# Mutating a minibinder against a bacterial DUF447 family protein

The target was a bacterial DUF447 family protein.

Target sequence: MARLTAKIHEVIVTTQNADGSAHHAPMGISEVNGHFQIKPFKPSTTYDNLQRQRTCSINYTDDVRVFAGALTGHREWPASRCEKVDGLYLTDALSHSEIRIKTIDDDDPRACFHGEVIFEQQHGFFRGYNRAQSAVIEAAILVSRLSMLPEQKIRDELAYLTIGMEKTAGEREWQAWGWLMDKVKQAGIHVD

Starting binder sequence: SYEKLLQFFLNMLDFFDFTDSSKEQVKKMSEEELQKYYDEIKESDFSEYAAGAILSEMLKASQ

Modelled complex:
């Protein structure tokens, strides 16, 4: 029996702030028949930006520092001007899609912006799966929940993720990991 | 403790892309208020949707 849930892509949605600067937000999105659903909670920066300016980009990246950075105060990443919509994209993304918002379900607590792809561009190649990139994504989820779980369970899960880090991480993955582990230390959790 | 509760909510606000204004609102909340909303998130079995919805509710209520 097939699963009923749609595949979720972990991406960076880039919107433009009122002052013209980029705002890069990690999000899980689904693509159905060439359309996207972007579902920010309210009140969020992505929600505010999309209400003001009905364009954005979806960025596909293997640089997990963008994901870890959102939780750790490292949110400034180079942005470039989109080709076909008024907006910005993550310069170092492997590829980006330029989005025009067609309709908005402005529900509480979570809006749904329905967007269509106006333009796509590939900038780099997929270089294969990397377990350290997955470990950073999973560690970011753990960091968001540090006080929810027993301390020993957090230590056990991080110890497991460290195996993938030690075997496959490059400089970017270690940098992202370090930012996340600083949060763990700030919470008073010791990880060997 | 109040410090651990506060840090939990600040991390969750970053995870869900809430505004900097939202962070300032949460910093002004009492330990009793934070504990109440934490307990609601815990009762939801830490569902991602429920956590985001409860954060949205707490920010509205604290205005």
């Amino acid at each position: 029996m097939a699963r009923l849930t749609a595949k979720i892509h972990e991406v960076i949605v880039t919107t433009q702030n009122a002052d013209g600067s980029a705002h890069h937000a990690p999000m899980g999105i689904s693509e159905v028949n060439g359309h996207f659903q972007i579902k920010p909670f309210k009140p969020s920066t992505t929600y505010d930006n999309l209400q003001r300016q009905r364009t954005c980009s979806i960025n596909y990246t293997d640089d997990v520092r963008v994901f870890a950075g959102a939780l750790t105060g490292h949110r400034e990443w180079p942005a470039s001007r989109c080709e076909k919509v008024d907006g910005l994209y993550l310069t170092d993304a492997l590829s980006h899609s330029e989005i025009r918002i067609k309709t908005i379900d402005d529900d509480d607590p979570r809006a749904c912006f329905h967007g269509e792809v106006i333009f796509e561009q590939q900038h780099g190649f997929f270089r294969g799966y990397n377990r350290a990139q997955s470990a950073v994504i999973e560690a970011a989820i753990l960091v968001s929940r540090l006080s929810m779980l027993p301390e020993q369970k957090i230590r056990d899960e991080l110890a497991y993720l460290t195996i993938g880090m030690e075997k496959t991480a490059g400089e970017r993955e270690w940098q992202a990991w370090g930012w996340l582990m600083d949060k763990v230390k700030q919470a008073g959790i010791h990880v060997d | 403790s109040y410090e651990k509760l506060l840090q939990f909510f600040l991390n969750m606000l970053d995870f869900f892309d809430f505004t900097d204004s939202s962070k300032e609102q949460v910093k002004k909340m009492s330990e009793e208020e934070l504990q109440k909303y934490y307990d609601e998130i815990k009762e939801s079995d830490f569902s991602e949707y429920a956590a985001g919805a409860i954060l949205s509710e707490m920010l509205k209520a604290s205005q």

Every structure and every effect on binding described here came from computation, not experiment.

## The first loop and the later helices

For the first mutant, D17N/T19I, the predicted binding verdict was strongly unfavorable relative to the starting design. Both positions lay in the loop after binder helix 1. D17 had hydrogen-bonded to target H23, T46 and the backbone of T45, while T19 had paired its backbone with that of target P43 and rested against S44. The mutant could not be placed reliably on the target. Asparagine removes a negative charge and isoleucine replaces a hydroxyl with nonpolar bulk, so either could have upset this polar site. The starting sequence remained the working design.

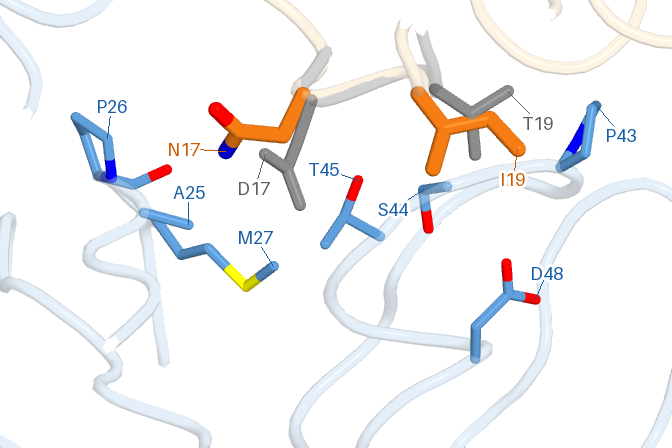
D17N/T19I is laid onto the earlier design's pose, with old side chains in gray, new ones in orange, and target residues including A25, P43, S44 and T45 in blue. Only one of the repeated predictions is pictured each time, with dashes for its possible hydrogen bonds; the text goes by what most predictions agree on, which may be fewer bonds.

Mutant K42Y/E57K had higher predicted affinity than the working design. Neither binder position 42, in helix 3, nor position 57, in helix 4, touched the target consistently before or after the change. The contacts therefore did not explain the gain, and neither mutation could be credited alone. Both were carried forward.

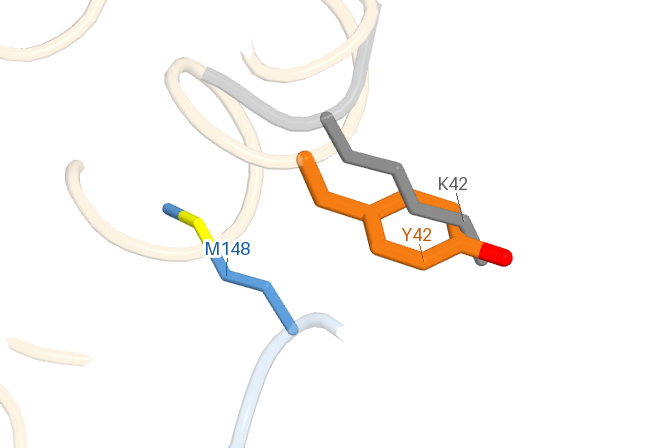
Binder mutation K42Y is shown with target M148.

With F15I/Y42K installed, the binder was predicted to be far inferior. In helix 1, F15 had lain against target L71, I141 and S144. Isoleucine kept L71 and S144 but no longer reached I141, and binder Y49 also lost touch with target R110. A shorter, branched side chain may have filled the site less well than the ring. However, Y42K undid part of the previous winning pair, so the loss could not be assigned to F15I alone. Neither mutation was kept.

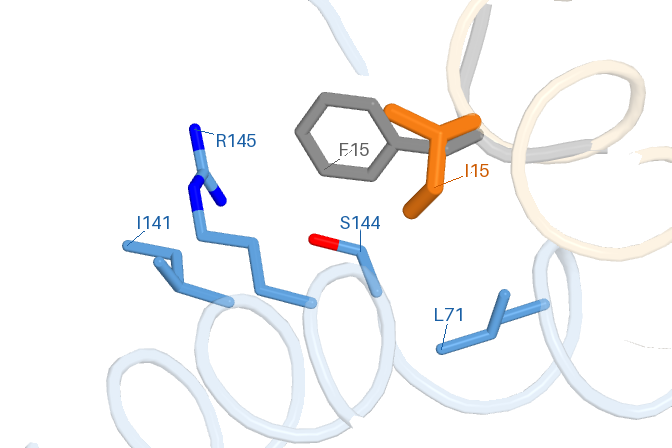
Binder mutation F15I is shown among target L71, I141, S144 and R145.

## Helix 1 and the far end of helix 4

The model indicated that N11I strengthened the interface. In helix 1, N11 had made a hydrogen bond to target K183; isoleucine gave that up and settled against target V143 and S144. Nearby, binder Q7 gained a hydrogen bond to the backbone of target K183 and a contact with Q186, while binder D14 gained a backbone hydrogen bond to target R75. Covering the valine with a nonpolar side chain was plausibly worth more than a polar bond that had to compete with water. N11I joined the working design.

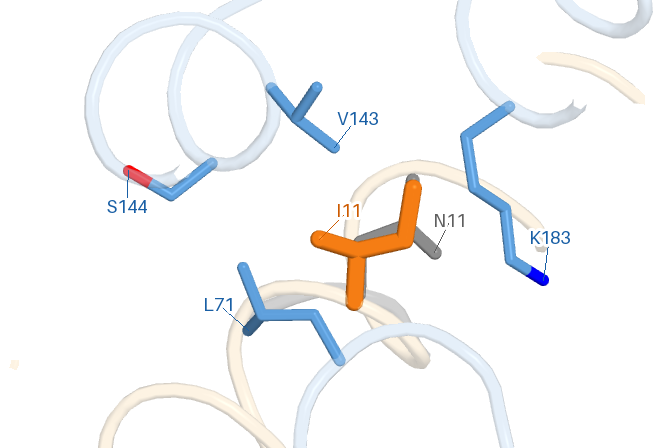
Binder mutation N11I is shown with target L71, V143, S144 and K183.

L59Y was noted as probably neutral for predicted binding. Near the end of helix 4, tyrosine leaned on target P43 as leucine had. Binder T19 picked up a contact with the same proline, while binder Q7 lost its links to target K183 and Q186. Either an aliphatic or an aromatic surface seemed able to cover the proline ring. The working design kept L59.

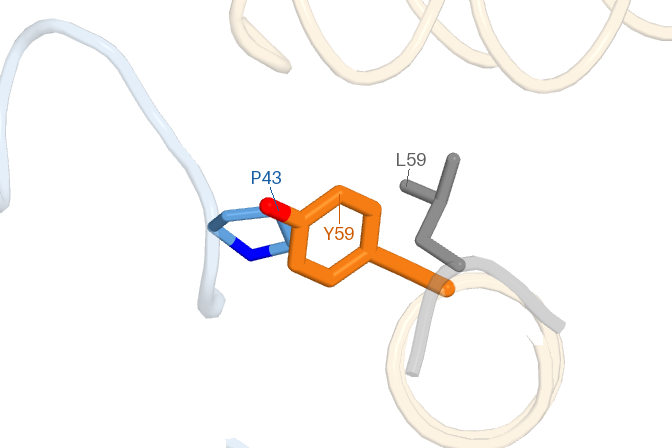
Binder mutation L59Y is shown beside target P43.

For D14S/F16A, the computed verdict was strongly unfavorable. At the end of helix 1, D14 had touched target L71 and held target R75 through a salt bridge and a backbone hydrogen bond, and F16 had rested on target F41. No dependable bound arrangement emerged for the mutant. Serine cannot supply the charge and alanine cannot supply the ring, so either loss, or both, could have been responsible. The pair was dropped.

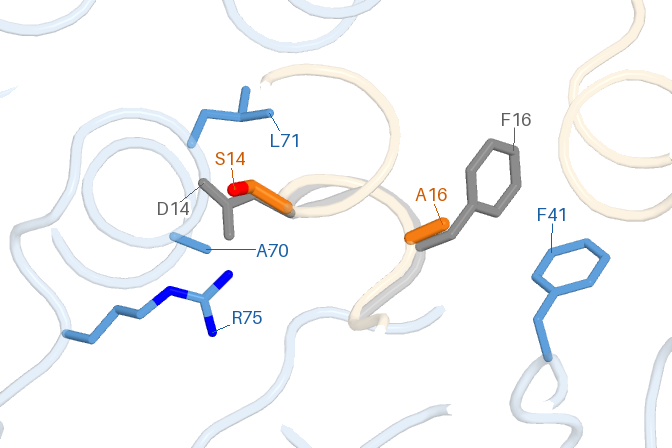
Binder mutations D14S/F16A are shown with target F41, A70, L71 and R75.

## Binder position 17 and the aromatic contacts

Mutant D17F fell far below the working design in predicted affinity. In that design, D17 sat against target H23 and A25, hydrogen-bonded to H23, T45 and T46, and by now also formed a salt bridge with target R75. With phenylalanine there, the binder's placement became uncertain. A large ring offers neither charge nor side-chain hydrogen bonds, and it probably fitted poorly among these polar groups. This single mutation showed that position 17 mattered in its own right, and D17 stayed.

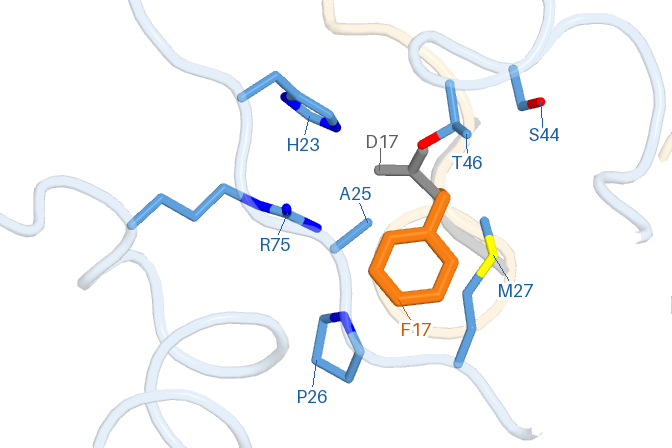
D17F is laid onto the earlier design's pose near target H23, A25, T46 and R75.

According to the model, G52A left the interface about as strong as before. In helix 4, G52 had only grazed target F41, and the added methyl group made firmer contact with that ring. Binder D17 and F18 gained contacts with target S44, while binder M12 lost its contact with target S144. There appeared to be room for a methyl group but no net reward for it, so G52 was retained.

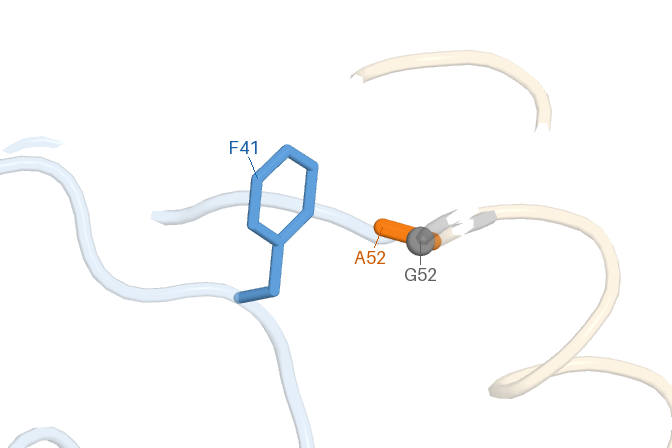
Binder mutation G52A is shown next to target F41.

Q7F/F16Y, both in helix 1, went down as a probably neutral change in predicted binding. Q7 had hydrogen-bonded to the backbone of target K183 and touched Q186 and A187; phenylalanine lost the bond but lay along the same residues. Y16 met target F41 as F16 had. Contacts from binder M12 to target S144 and from binder D17 to target A25 disappeared. Nonpolar contact may have made up for the lost bond at position 7, while position 16 kept its ring. Neither mutation was adopted.

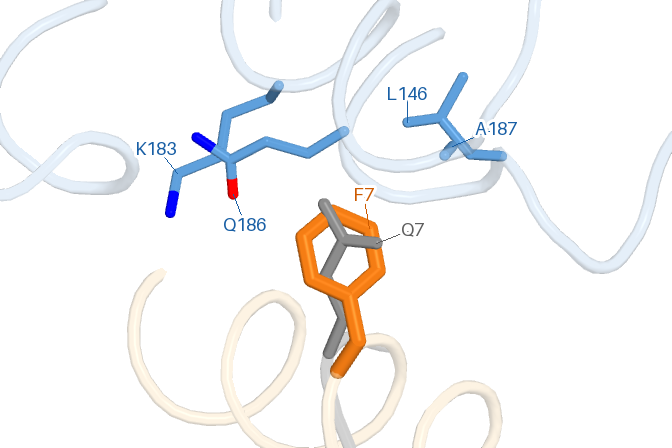
Binder mutation Q7F is shown with target L146, K183, Q186 and A187.

The predicted verdict on D17G was strongly unfavorable. Glycine removed the carboxylate that had engaged target H23, T46 and R75, and the model found no convincing way to seat the binder. It may also have loosened the loop whose backbone paired with target T45. Because removing the side chain and enlarging it both fared badly, crowding alone was an unlikely explanation; the site seemed to need the chemistry of aspartate. The working design was unchanged.

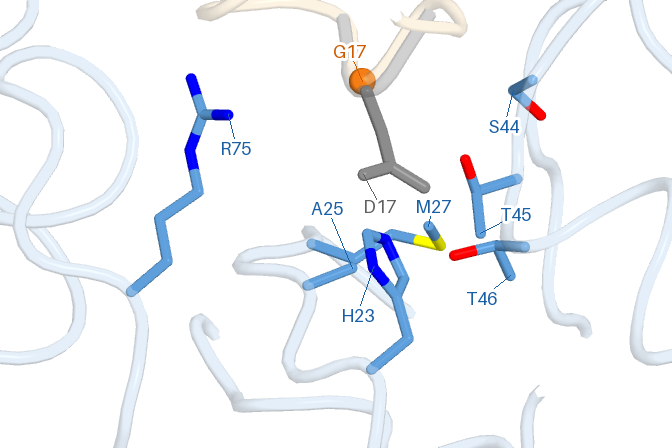
Binder mutation D17G is shown with target H23, A25, T45, T46 and R75.

Mutant F46Y roughly matched the working design in predicted affinity. In the loop between helices 3 and 4, F46 had lain against target R145 and M148. Tyrosine stayed on M148 and added a hydrogen bond to its backbone, but lost R145, and binder M12 again parted from target S144. The gain and losses may have cancelled, and F46 was kept.

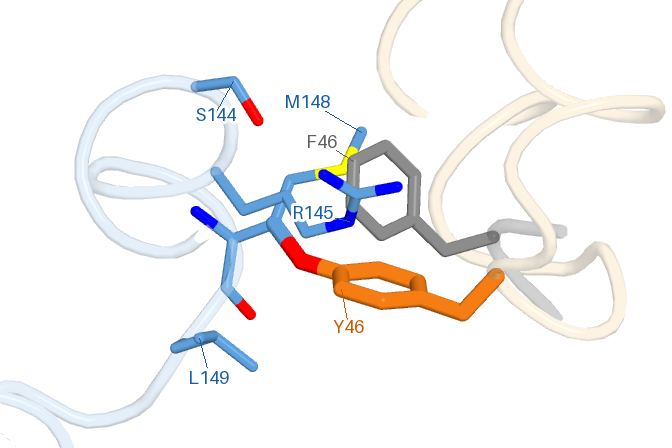
Binder mutation F46Y is shown with target S144, R145, M148 and L149.

With Q7I/F15V installed, the design was expected to be a far inferior binder. I7 retained only target Q186, giving up A187 and the hydrogen bond to K183. V15 retained target L71 but lost S144. Binder M12 also left target S144, and the salt bridge from binder K60 to target D108 broke. The bond at position 7 had been lost in neutral mutants too, whereas both mutants that shrank F15 fared badly. That cast suspicion on the missing ring, although no mutant changed F15 alone. The pair was discarded.

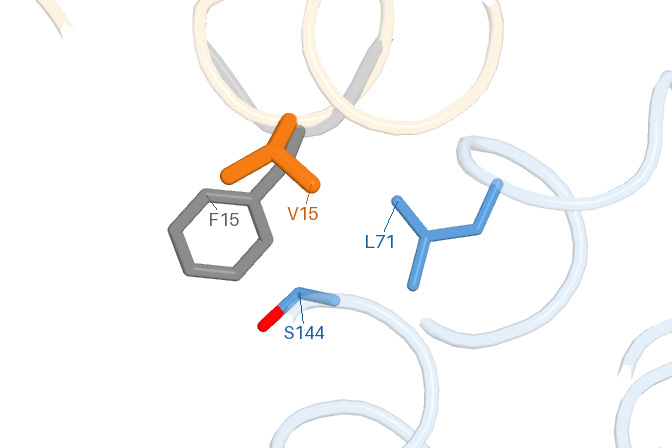
Binder mutation F15V is shown with target L71 and S144.

## Helices 3 and 4 and their connecting loop

The model indicated that F46L/G52L greatly weakened the interface. F46 had covered target R145 and M148, and G52 had sat just within reach of target F41; the mutant had no trustworthy placement from which to read new contacts. Tyrosine at 46 and alanine at 52 had each been tolerated, so position 46 may have needed a ring, or position 52 may have lacked room for leucine. The two effects could not be separated, and neither mutation was kept.

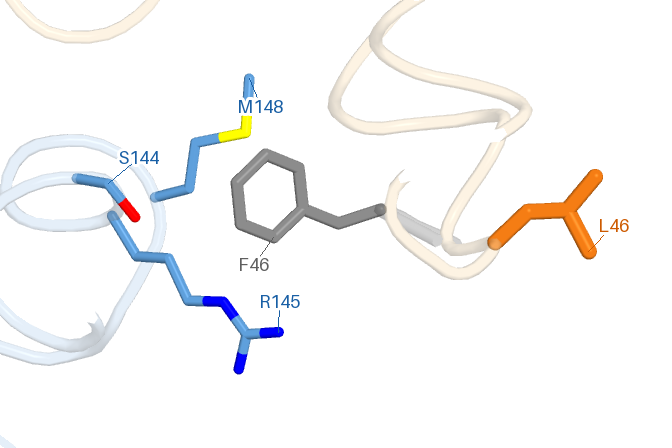
F46L is laid onto the earlier design's pose beside target S144, R145 and M148.

L59E was marked as probably a much worse binder in the prediction. Glutamate still touched target P43, but binder Q7 lost its links to target K183 and Q186, and binder D14 lost its backbone hydrogen bond to target R75. The same Q7 losses had accompanied the neutral L59Y, so they were unlikely to be the whole cause. More plausibly, a carboxylate was a poor cover for a proline that suited both leucine and tyrosine. L59 stayed.

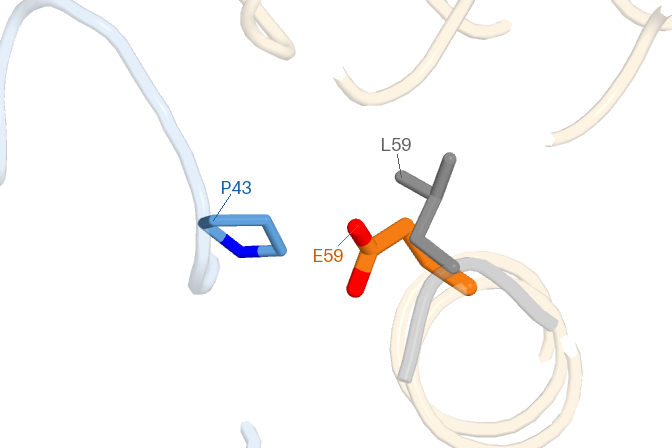
Binder mutation L59E is shown beside target P43.

For Y38S/Y49V, the computed binding verdict was neutral. In helix 3, Y38 had touched target S147 and M148 and hydrogen-bonded to the S147 backbone; serine kept only M148. In helix 4, Y49 had spread across target F41, P109 and R110, whereas valine merely brushed F41 and R110. Binder M12 lost target S144. Meanwhile, binder F8 reached target R145, and binder F46 gained a backbone hydrogen bond to target R145 and a contact with L149. These adjustments may have compensated for the missing rings. Neither mutation was carried forward.

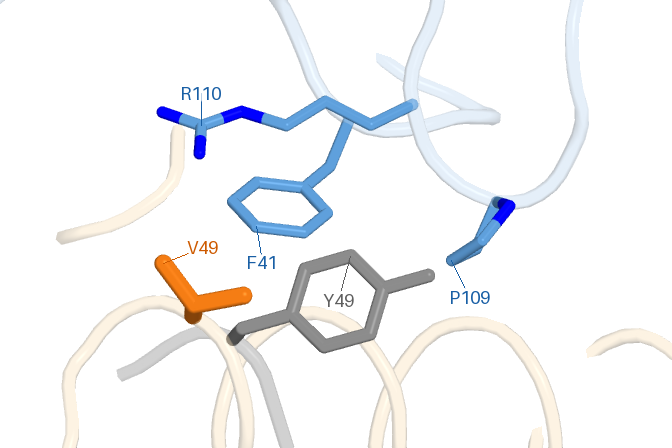
Binder mutation Y49V is shown with target F41, P109 and R110.

## The whole interface

The best design overall carried N11I/K42Y/E57K. It was predicted to bind far better than the starting design, and its interface was modelled with confidence.

Final binder sequence: SYEKLLQFFLIMLDFFDFTDSSKEQVKKMSEEELQKYYDEIYESDFSEYAAGAILSKMLKASQ

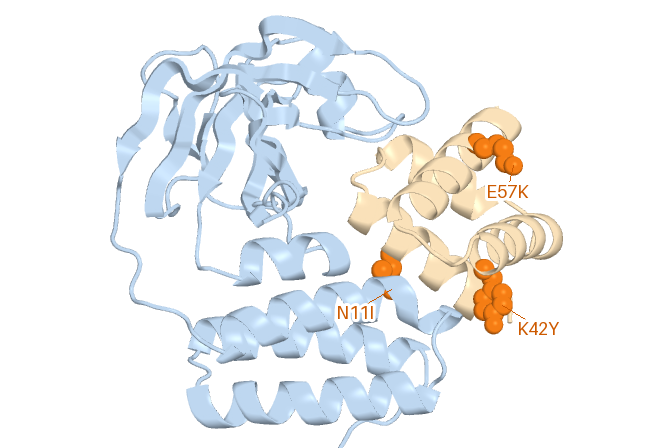
The final complex is shown with the target in pale blue, the binder in pale orange, and the side chains of N11I/K42Y/E57K as orange spheres.

The predictions most clearly favored aspartate at binder position 17, facing target H23, T46 and R75, in a loop whose backbone paired with target T45 and P43. They preferred isoleucine to asparagine at 11, against target V143 and S144, and leucine or tyrosine at 59, over target P43. Paired mutations gave less direct support for an acid at 14 beside target R75, threonine at 19, aromatic rings at 15, 16 and 46, and a small residue at 52. Binder Y42 and K57 helped as a pair without steady target contacts, while positions 7, 38 and 49 accepted some quite different side chains.

The changes to avoid, by these predictions, were replacing binder D17, putting a negative charge at 59 and, less certainly, stripping the acid from 14, shrinking the rings at 15, 16 and 46, or crowding 52.